# A nanobody against a staphylococcal YlxQ protein

A phenylalanine juts from the first helix of this target, a YlxQ family RNA-binding protein from Staphylococcus. Around it lie a leucine, an arginine and a second helix carrying another phenylalanine and a pair of lysines, making an oily patch with positively charged edges. The binder is a 119-residue nanobody, numbered sequentially rather than by an antibody scheme. Every structure and every verdict on binding here is computed, and none is measured.

Target: MKQPLLNFLGLAMRAGKVKSGESVILTEIKKQRLYLVLIASDASENTIKTLTNKCKSYHIPYRLISNRYELGEAVGKEARVNIGITDQGFAKKLISMIDE

Starting nanobody: QVKLQESGGGLVQPGESLTLSCAVSVRIGEIFLMGWYRQAPGKQREMVASIFDDGTTVYLDSVKGRFTVSRDNTKNTVKLQMNSLKPEDTAIYYCNAVILEDDDFYDYWGQGTQVTVSS

Structure prediction before any mutation:
């Protein structure tokens, strides 16, 4: 993952607009409180299937990026395979940076 | 070098309004994000409102509908209109500017301005 993307994810975390943890993310997806789900590219096949199917069912954008250690570091954790963005503005900018 | 200069803080009664203003004195590349954070005694600093270079805004949930952030890219200023102020809004408010330069984000902070809403 590019360093600007990791740094920007840190800004979203600082702004209080990030959640993580599979059960938390699944709950927030169902409640339509997420505008983007980031999934570590090194997540297990079952984890990827579970998250992407739920995102599709609830029409929430998702992207597979980076790895669990880089994502974890960006949000001040050791490792994270899933990150949910709770703000539309941050989500829009993240998608733009990823799809470049 | 980047300098942020804040104004507009003060002491008000509940339900009153204040406007905070912050000028960024030098333009360097592009100011990607401008906004306001606040810190109450004994609490962590929290984002209140921010506005991206394209005008997209982000708000703390508890201020949504009461506070409005705006920016003037010609003058490199950001303003925070704070309506319906409550005692829990009492804090030091800090202006923040985030500049993207050479694939890195650089944070710049103002000195802070006190907003006090009597209880």
């Amino acid at each position: 993952m590019k360093q600007p993307l990791l740094n920007f994810l840190g800004l979203a975390m600082r702004a209080g607009k990030v959640k993580s943890g599979e059960s938390v993310i699944l709950t927030e997806i169902k409640k339509q409180r997420l505008y983007l789900v980031l999934i570590a590219s090194d997540a297990s096949e079952n984890t990827i299937k579970t998250l992407t199917n739920k995102c599709k069912s609830y029409h929430i954008p998702y992207r597979l990026i980076s790895n669990r250690y880089e994502l974890g570091e960006a949000v001040g954790k050791e490792a994270r395979v899933n990150i949910g963005i709770t703000d539309q503005g941050f989500a829009k900018k993240l998608i733009s940076m990823i799809d470049e | 070098q980047v300098k942020l200069q804040e104004s507009g803080g003060g002491l008000v009664q509940p339900g009153e309004s204040l406007t905070l203003s912050c000028a960024v004195s030098v333009r360097i590349g592009e100011i990607f994000l401008m906004g306001w954070y606040r810190q109450a005694p004994g609490k962590q600093r929290e984002m209140v409102a921010s506005i991206f270079d394209d005008g997209t805004t982000v708000y703390l949930d508890s201020v949504k509908g009461r506070f409005t952030v705006s920016r003037d890219n010609t003058k490199n200023t950001v303003k925070l209109q704070m309506n319906s102020l409550k005692p829990e809004d009492t804090a030091i408010y800090y202006c923040n500017a985030v500049i993207l330069e050479d694939d890195d984000f650089y944070d710049y902070w103002g000195q802070g301005t006190q907003v006090t809403v009597s209880s």

That first phenylalanine is the target's Phe8, and the starting nanobody meets it with Phe32 from CDR1, Phe52 from CDR2 and Phe105 from CDR3. Each mutant is built on the running best and compared with it. Replacements are always in the nanobody.

## CDR2 beside the target's Gly89

Changing valine 58 to isoleucine is predicted to be deleterious. Valine rests against the target's Lys17, Asp87 and Phe90, whereas isoleucine keeps Phe90 and trades the other two for Gly89. The extra carbon seems to alter how this part of CDR2 sits, and valine stays.

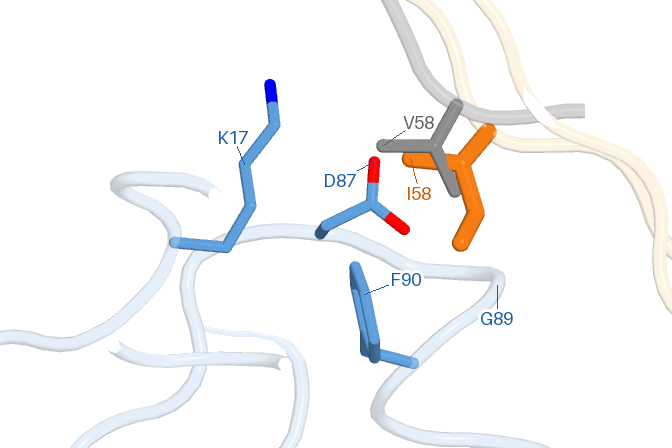
Valine 58 to isoleucine near the target's Lys17, Asp87, Gly89 and Phe90, with the old side chain gray, the new one orange and target residues blue. Dashes in these pictures mark polar contacts in a single prediction; the discussion ignores those that don't recur across predictions.

With threonine 56 changed to serine, the nanobody is expected to be a much weaker binder. Threonine lies against the target's Gly89, while the serine mutant cannot be placed on the target with confidence. Glycine leaves the helix backbone exposed, and the methyl group that serine lacks may help cover it. The starting design remains the running best.

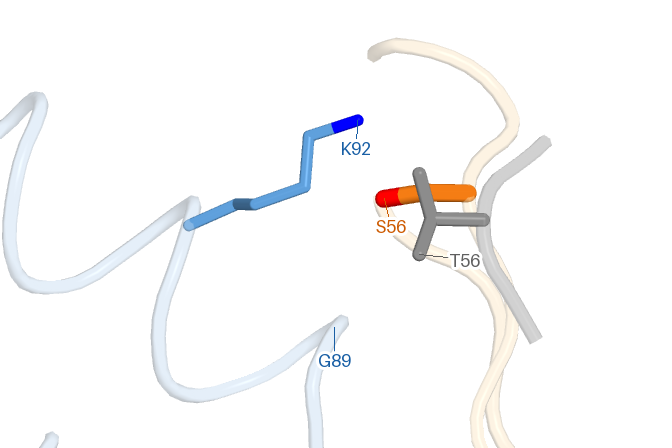
Threonine 56 to serine, with the target's Gly89 and Lys92.

## CDR3 and the target's Arg14 edge

The mutant taking aspartate 107 to glutamate ranks higher and becomes the running best. Both acids form a salt bridge with the target's Arg14, but glutamate also leans on its Leu11. The additional methylene probably lets one side chain serve both the charged edge and the oily patch.

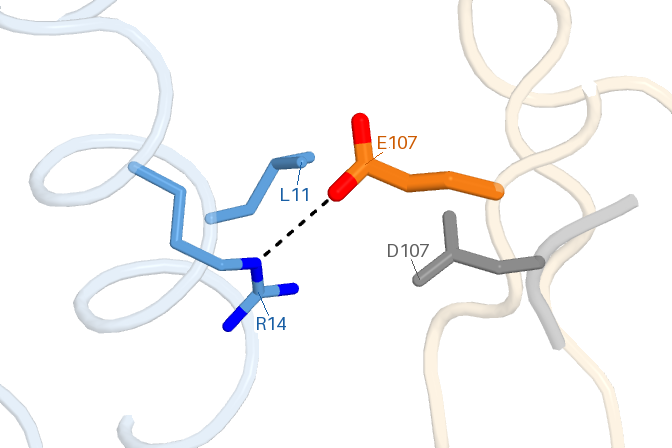
Aspartate 107 to glutamate, beside the target's Leu11 and Arg14.

Leucine 100 to arginine is far inferior by the score and is dropped. The leucine has no consistent contact with the target, and the arginine only grazes the target's terminal Glu100, while the nanobody's Phe105 gains contact with Pro4. These contacts do not explain so large a fall.

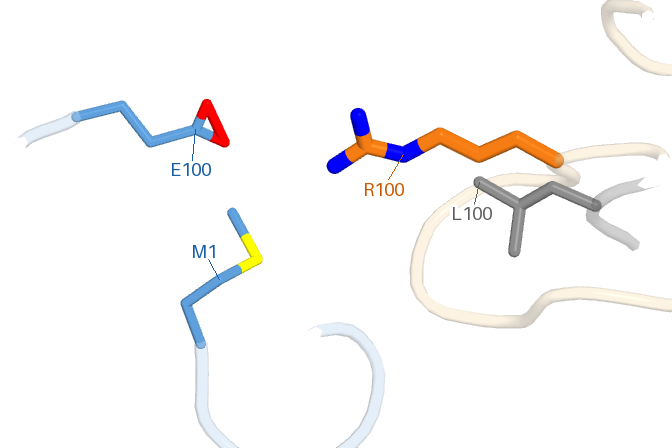
Leucine 100 to arginine, with the target's Met1 and Glu100.

## CDR2 along the lysine-bearing helix

Replacing threonine 56 with isoleucine is predicted to be beneficial. Isoleucine still covers the target's Gly89 and extends to Lys92 and Lys93, and the nanobody's Phe105 picks up the target's Pro4. Lysine has a long hydrocarbon stem beneath its charge, which likely suits a larger nonpolar neighbor and fits the poor showing of serine. Ile56 joins Glu107 in the running best.

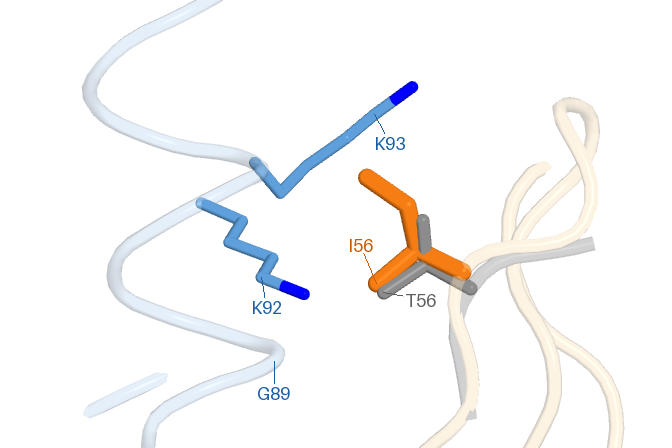
Threonine 56 to isoleucine, against the target's Gly89, Lys92 and Lys93.

## Position 107 and the target's Leu11

Glutamate 107 to arginine gives a mutant that is expected to be a weaker binder. The salt bridge to the target's Arg14 disappears, and the contact with Leu11 dwindles to a brush. Elsewhere the nanobody gains contacts with Gln3 and Leu11 but loses others with Pro4, Asp87 and Phe90. Two positive charges side by side are the likely problem, so glutamate is retained.

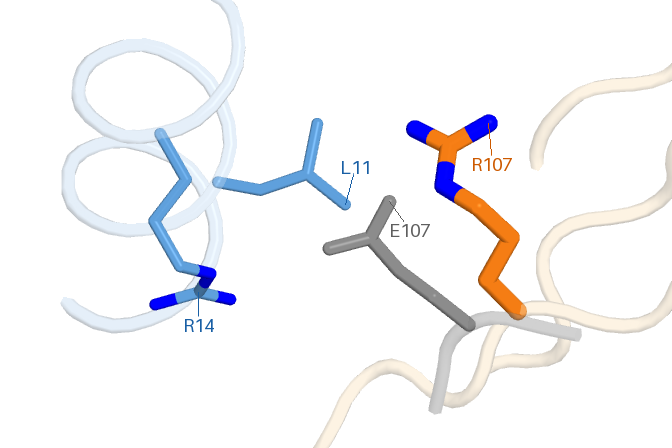
Glutamate 107 to arginine, near the target's Leu11 and Arg14.

## CDR1 and CDR2 around the target's phenylalanines

A mutant combining leucine 33 to tyrosine, aspartate 54 to leucine and valine 58 to isoleucine ranks far lower and is discarded. Beforehand, Leu33 skims the target's Leu11 and Phe90, Asp54 pairs with Lys93, and Val58 sits on Asp87, Gly89 and Phe90. Afterwards, no reliable binding arrangement emerges. Ile58 has already fared poorly alone, but the added bulk at 33 and lost charge at 54 could also contribute.

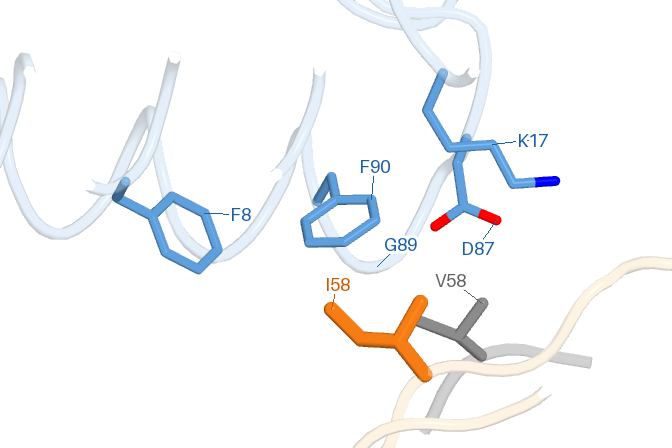
Valine 58 to isoleucine, with the target's Phe8, Lys17, Asp87, Gly89 and Phe90.

On its own, phenylalanine 32 to valine is predicted to be strongly deleterious. The ring spans the target's Phe8 and Lys93, whereas valine misses Phe8 and hardly reaches Lys93. The nanobody's Asp53 and Asp54 both lose their salt bridges to that lysine, and Ile56 leaves Gly89, despite new contacts with Ala15, Gly89 and Phe90 from other residues. The ring appears to help seat CDR2 as well, and it stays.

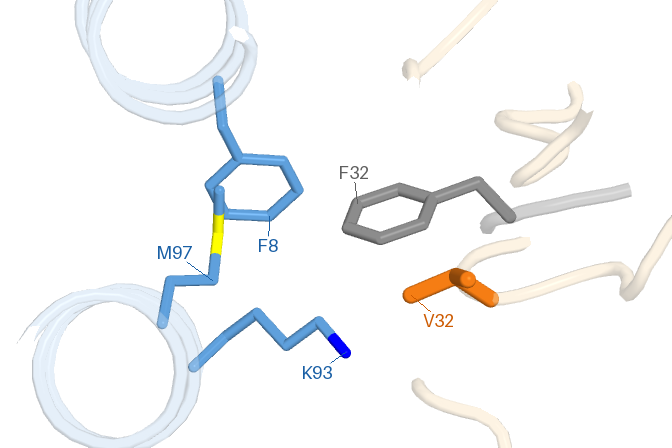
Phenylalanine 32 to valine, facing the target's Phe8, Lys93 and Met97.

Together, phenylalanine 32 to tyrosine, phenylalanine 52 to tyrosine and aspartate 104 to asparagine are far inferior by the score. In the running best, both rings press on the target's Phe8 and Lys93, Phe52 also meets Phe90, and Asp104 hydrogen-bonds to Asn7. The mutant's position on the target is uncertain, and it is set aside. Burying hydroxyl groups in an oily patch can be costly, though no replacement is isolated here.

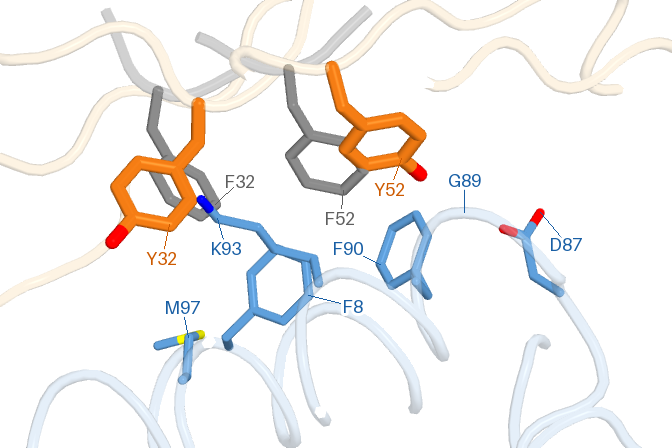
Phenylalanine 32 to tyrosine and phenylalanine 52 to tyrosine, with the target's Phe8, Gly89, Phe90 and Lys93.

## CDR2 and CDR3 on either side of the target's Phe8

The nanobody is expected to be a far weaker binder with phenylalanine 52 to glutamate, valine 58 to arginine and phenylalanine 105 to glutamine. Phe52 and Val58 normally share the target's Phe90, while Phe105 covers Pro4, Asn7 and Phe8. With all three polar or charged, no convincing complex is modelled, plausibly because so much nonpolar surface goes at once. None is kept.

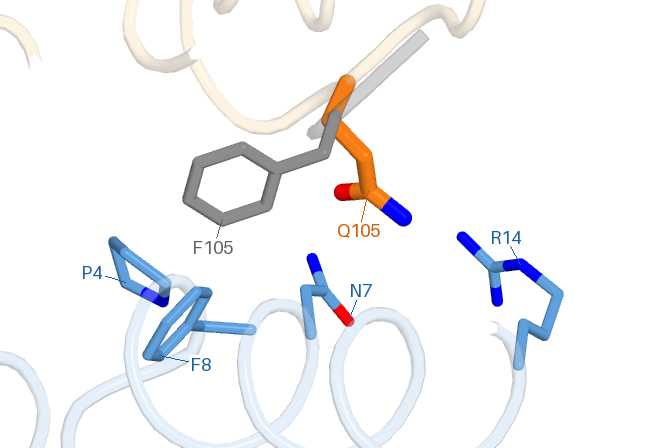
Phenylalanine 105 to glutamine, with the mutant overlaid on the earlier design's pose, near the target's Pro4, Asn7, Phe8 and Arg14.

Aspartate 54 to methionine, isoleucine 56 to threonine and phenylalanine 105 to leucine make a mutant that ranks much lower. Methionine gives up the salt bridge to the target's Lys93 and finds no lasting partner, and threonine keeps only Gly89, undoing an earlier gain. Leucine touches the same three target residues as the ring did, but neighboring Asp103 and Asp104 lose their hydrogen bonds to Asn7. The losses cannot be weighed separately, and the running best stands.

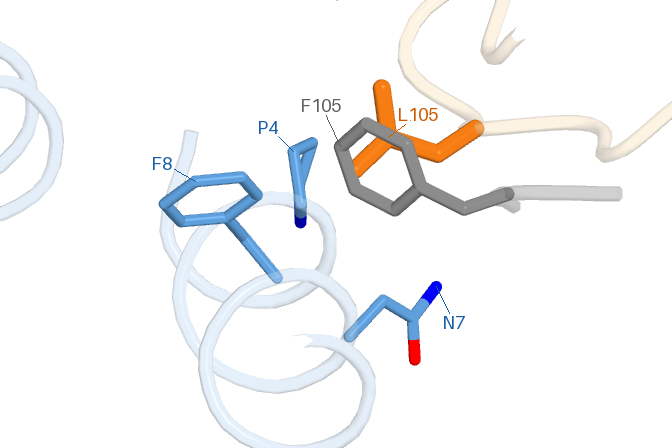
Phenylalanine 105 to leucine, over the target's Pro4, Asn7 and Phe8.

Aspartate 103 to serine is predicted to be neutral. Both residues touch the target's Pro4 and hydrogen-bond to Asn7 through the backbone, and serine adds a contact with Gln3. A backbone bond needs no particular side chain, which may explain the tolerance. The running best keeps aspartate.

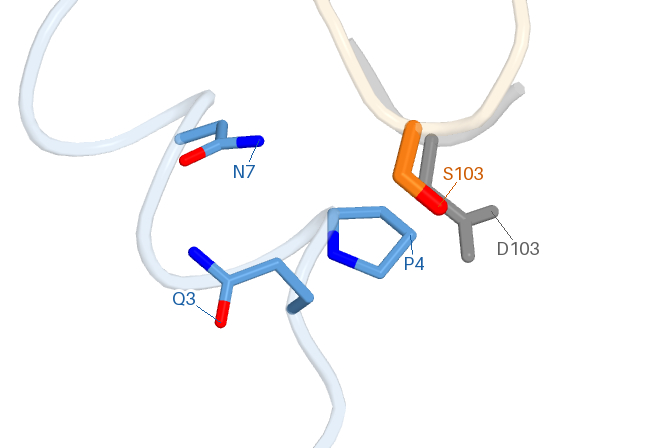
Aspartate 103 to serine, beside the target's Gln3, Pro4 and Asn7.

Combining phenylalanine 52 to tryptophan, valine 58 to tyrosine and phenylalanine 105 to threonine is predicted to be highly deleterious. The original residues cover the target's Phe8 and Phe90 between them, but the mutant yields no trustworthy pose and is abandoned. Larger rings may crowd the CDR2 side, threonine may leave a gap on the CDR3 side, or both.

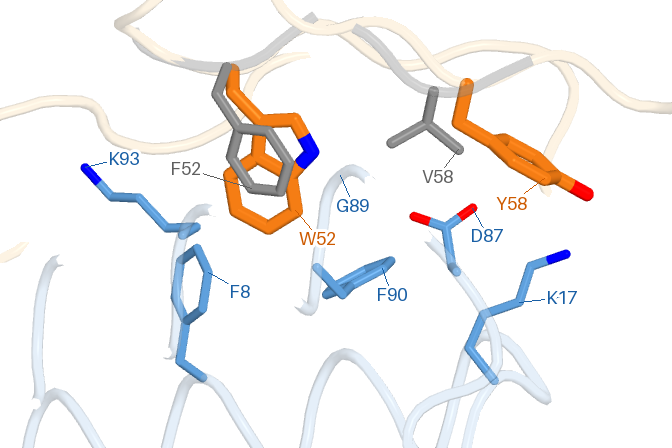
Phenylalanine 52 to tryptophan and valine 58 to tyrosine, with the target's Phe8, Lys17, Asp87, Phe90 and Lys93.

## The target's first helix, from CDR1 and CDR3

Taken alone, aspartate 104 to asparagine ranks about level with the running best and is not adopted. Either side chain hydrogen-bonds to the target's Asn7, so the charge seems dispensable. This suggests that the tyrosines accompanying Asn104 earlier were the more likely source of that mutant's fall.

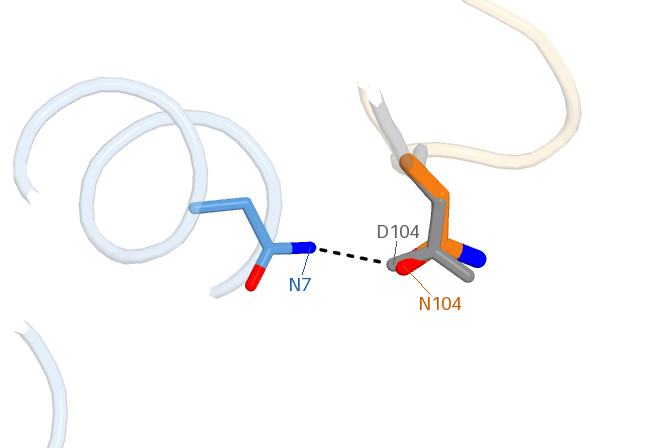
Aspartate 104 to asparagine, next to the target's Asn7.

Phenylalanine 32 to aspartate is inferior by the score. The acid forms a salt bridge with the target's Lys93 but gives up Phe8, and the nanobody shifts. Its Asp54 and Ile56 lose their lysine contacts, while its Leu33 reaches Phe90 and its Tyr37 engages Arg14. The new charge pair may soften the loss compared with valine, but apparently cannot stand in for the ring, which is kept.

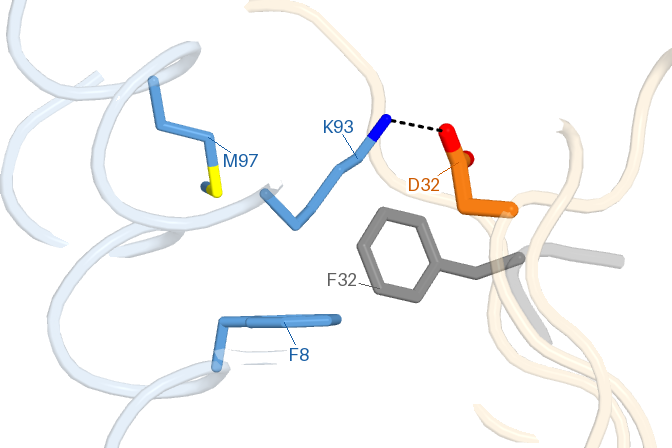
Phenylalanine 32 to aspartate, with the target's Phe8, Lys93 and Met97.

With valine 98 to alanine, glutamate 101 to arginine and aspartate 103 to serine, the nanobody is expected to be a stronger binder, and all three are carried forward. Alanine keeps valine's contact with the target's Leu11, position 101 has no stable partner before or after, and serine again adds Gln3. The nanobody's Leu33 now settles on Phe90, and its Phe105 on Leu11. Since Ser103 alone is neutral, the gain presumably involves the other replacements or the combination, perhaps through a closer fit around the smaller alanine.

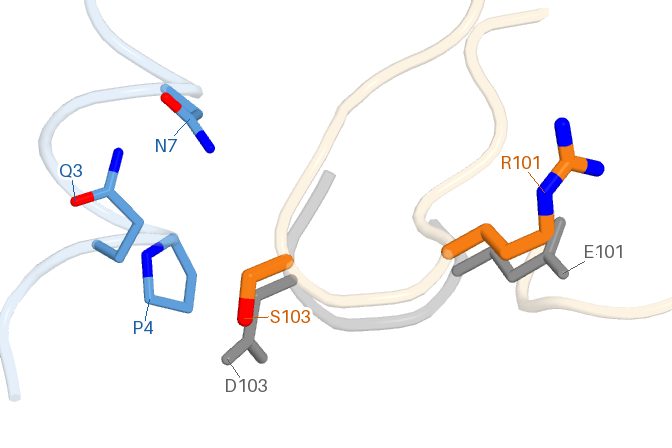
Aspartate 103 to serine and glutamate 101 to arginine, with the target's Gln3, Pro4 and Asn7.

## The whole interface

That mutant is the best overall, differing from the start by Ile56, Ala98, Arg101, Ser103 and Glu107. It ranks far higher than the starting nanobody, and its interface is predicted with confidence.

Final nanobody: QVKLQESGGGLVQPGESLTLSCAVSVRIGEIFLMGWYRQAPGKQREMVASIFDDGITVYLDSVKGRFTVSRDNTKNTVKLQMNSLKPEDTAIYYCNAAILRDSDFYEYWGQGTQVTVSS

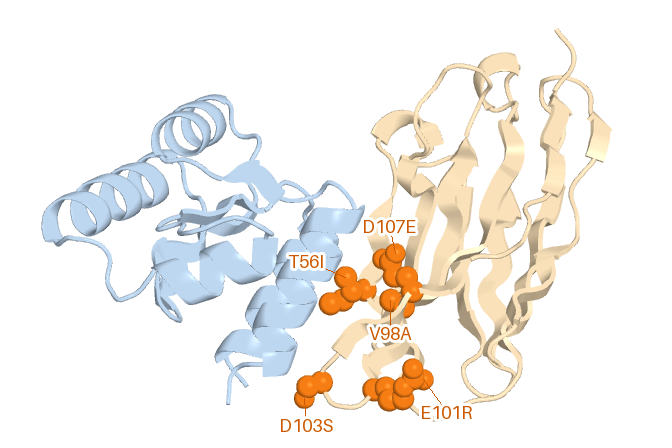
The final complex, with the target pale blue, the nanobody pale orange and side chains that differ from the start as orange spheres.

The predictions favor a binder that covers the target's Phe8, Leu11 and Phe90 with nonpolar side chains. Phenylalanine at nanobody position 32 has the most direct support. Phe52 and Phe105 complete the cluster around Phe8, although they are only ever replaced in combinations. Along the target's lysine-bearing helix, the preferred arrangement is isoleucine at 56, a compact valine at 58, and aspartates at 53 and 54 paired with Lys93.

At nanobody position 107, glutamate is favored, though in the final model it rests on the target's Leu11 without the earlier Arg14 salt bridge. Positions 103 and 104 tolerate small neutral polar residues that preserve the hydrogen bonds to Asn7. The predictions argue against shrinking residue 32 or 56, placing arginine at 100 or 107, and remodelling several of the residues over the target's two phenylalanines at once.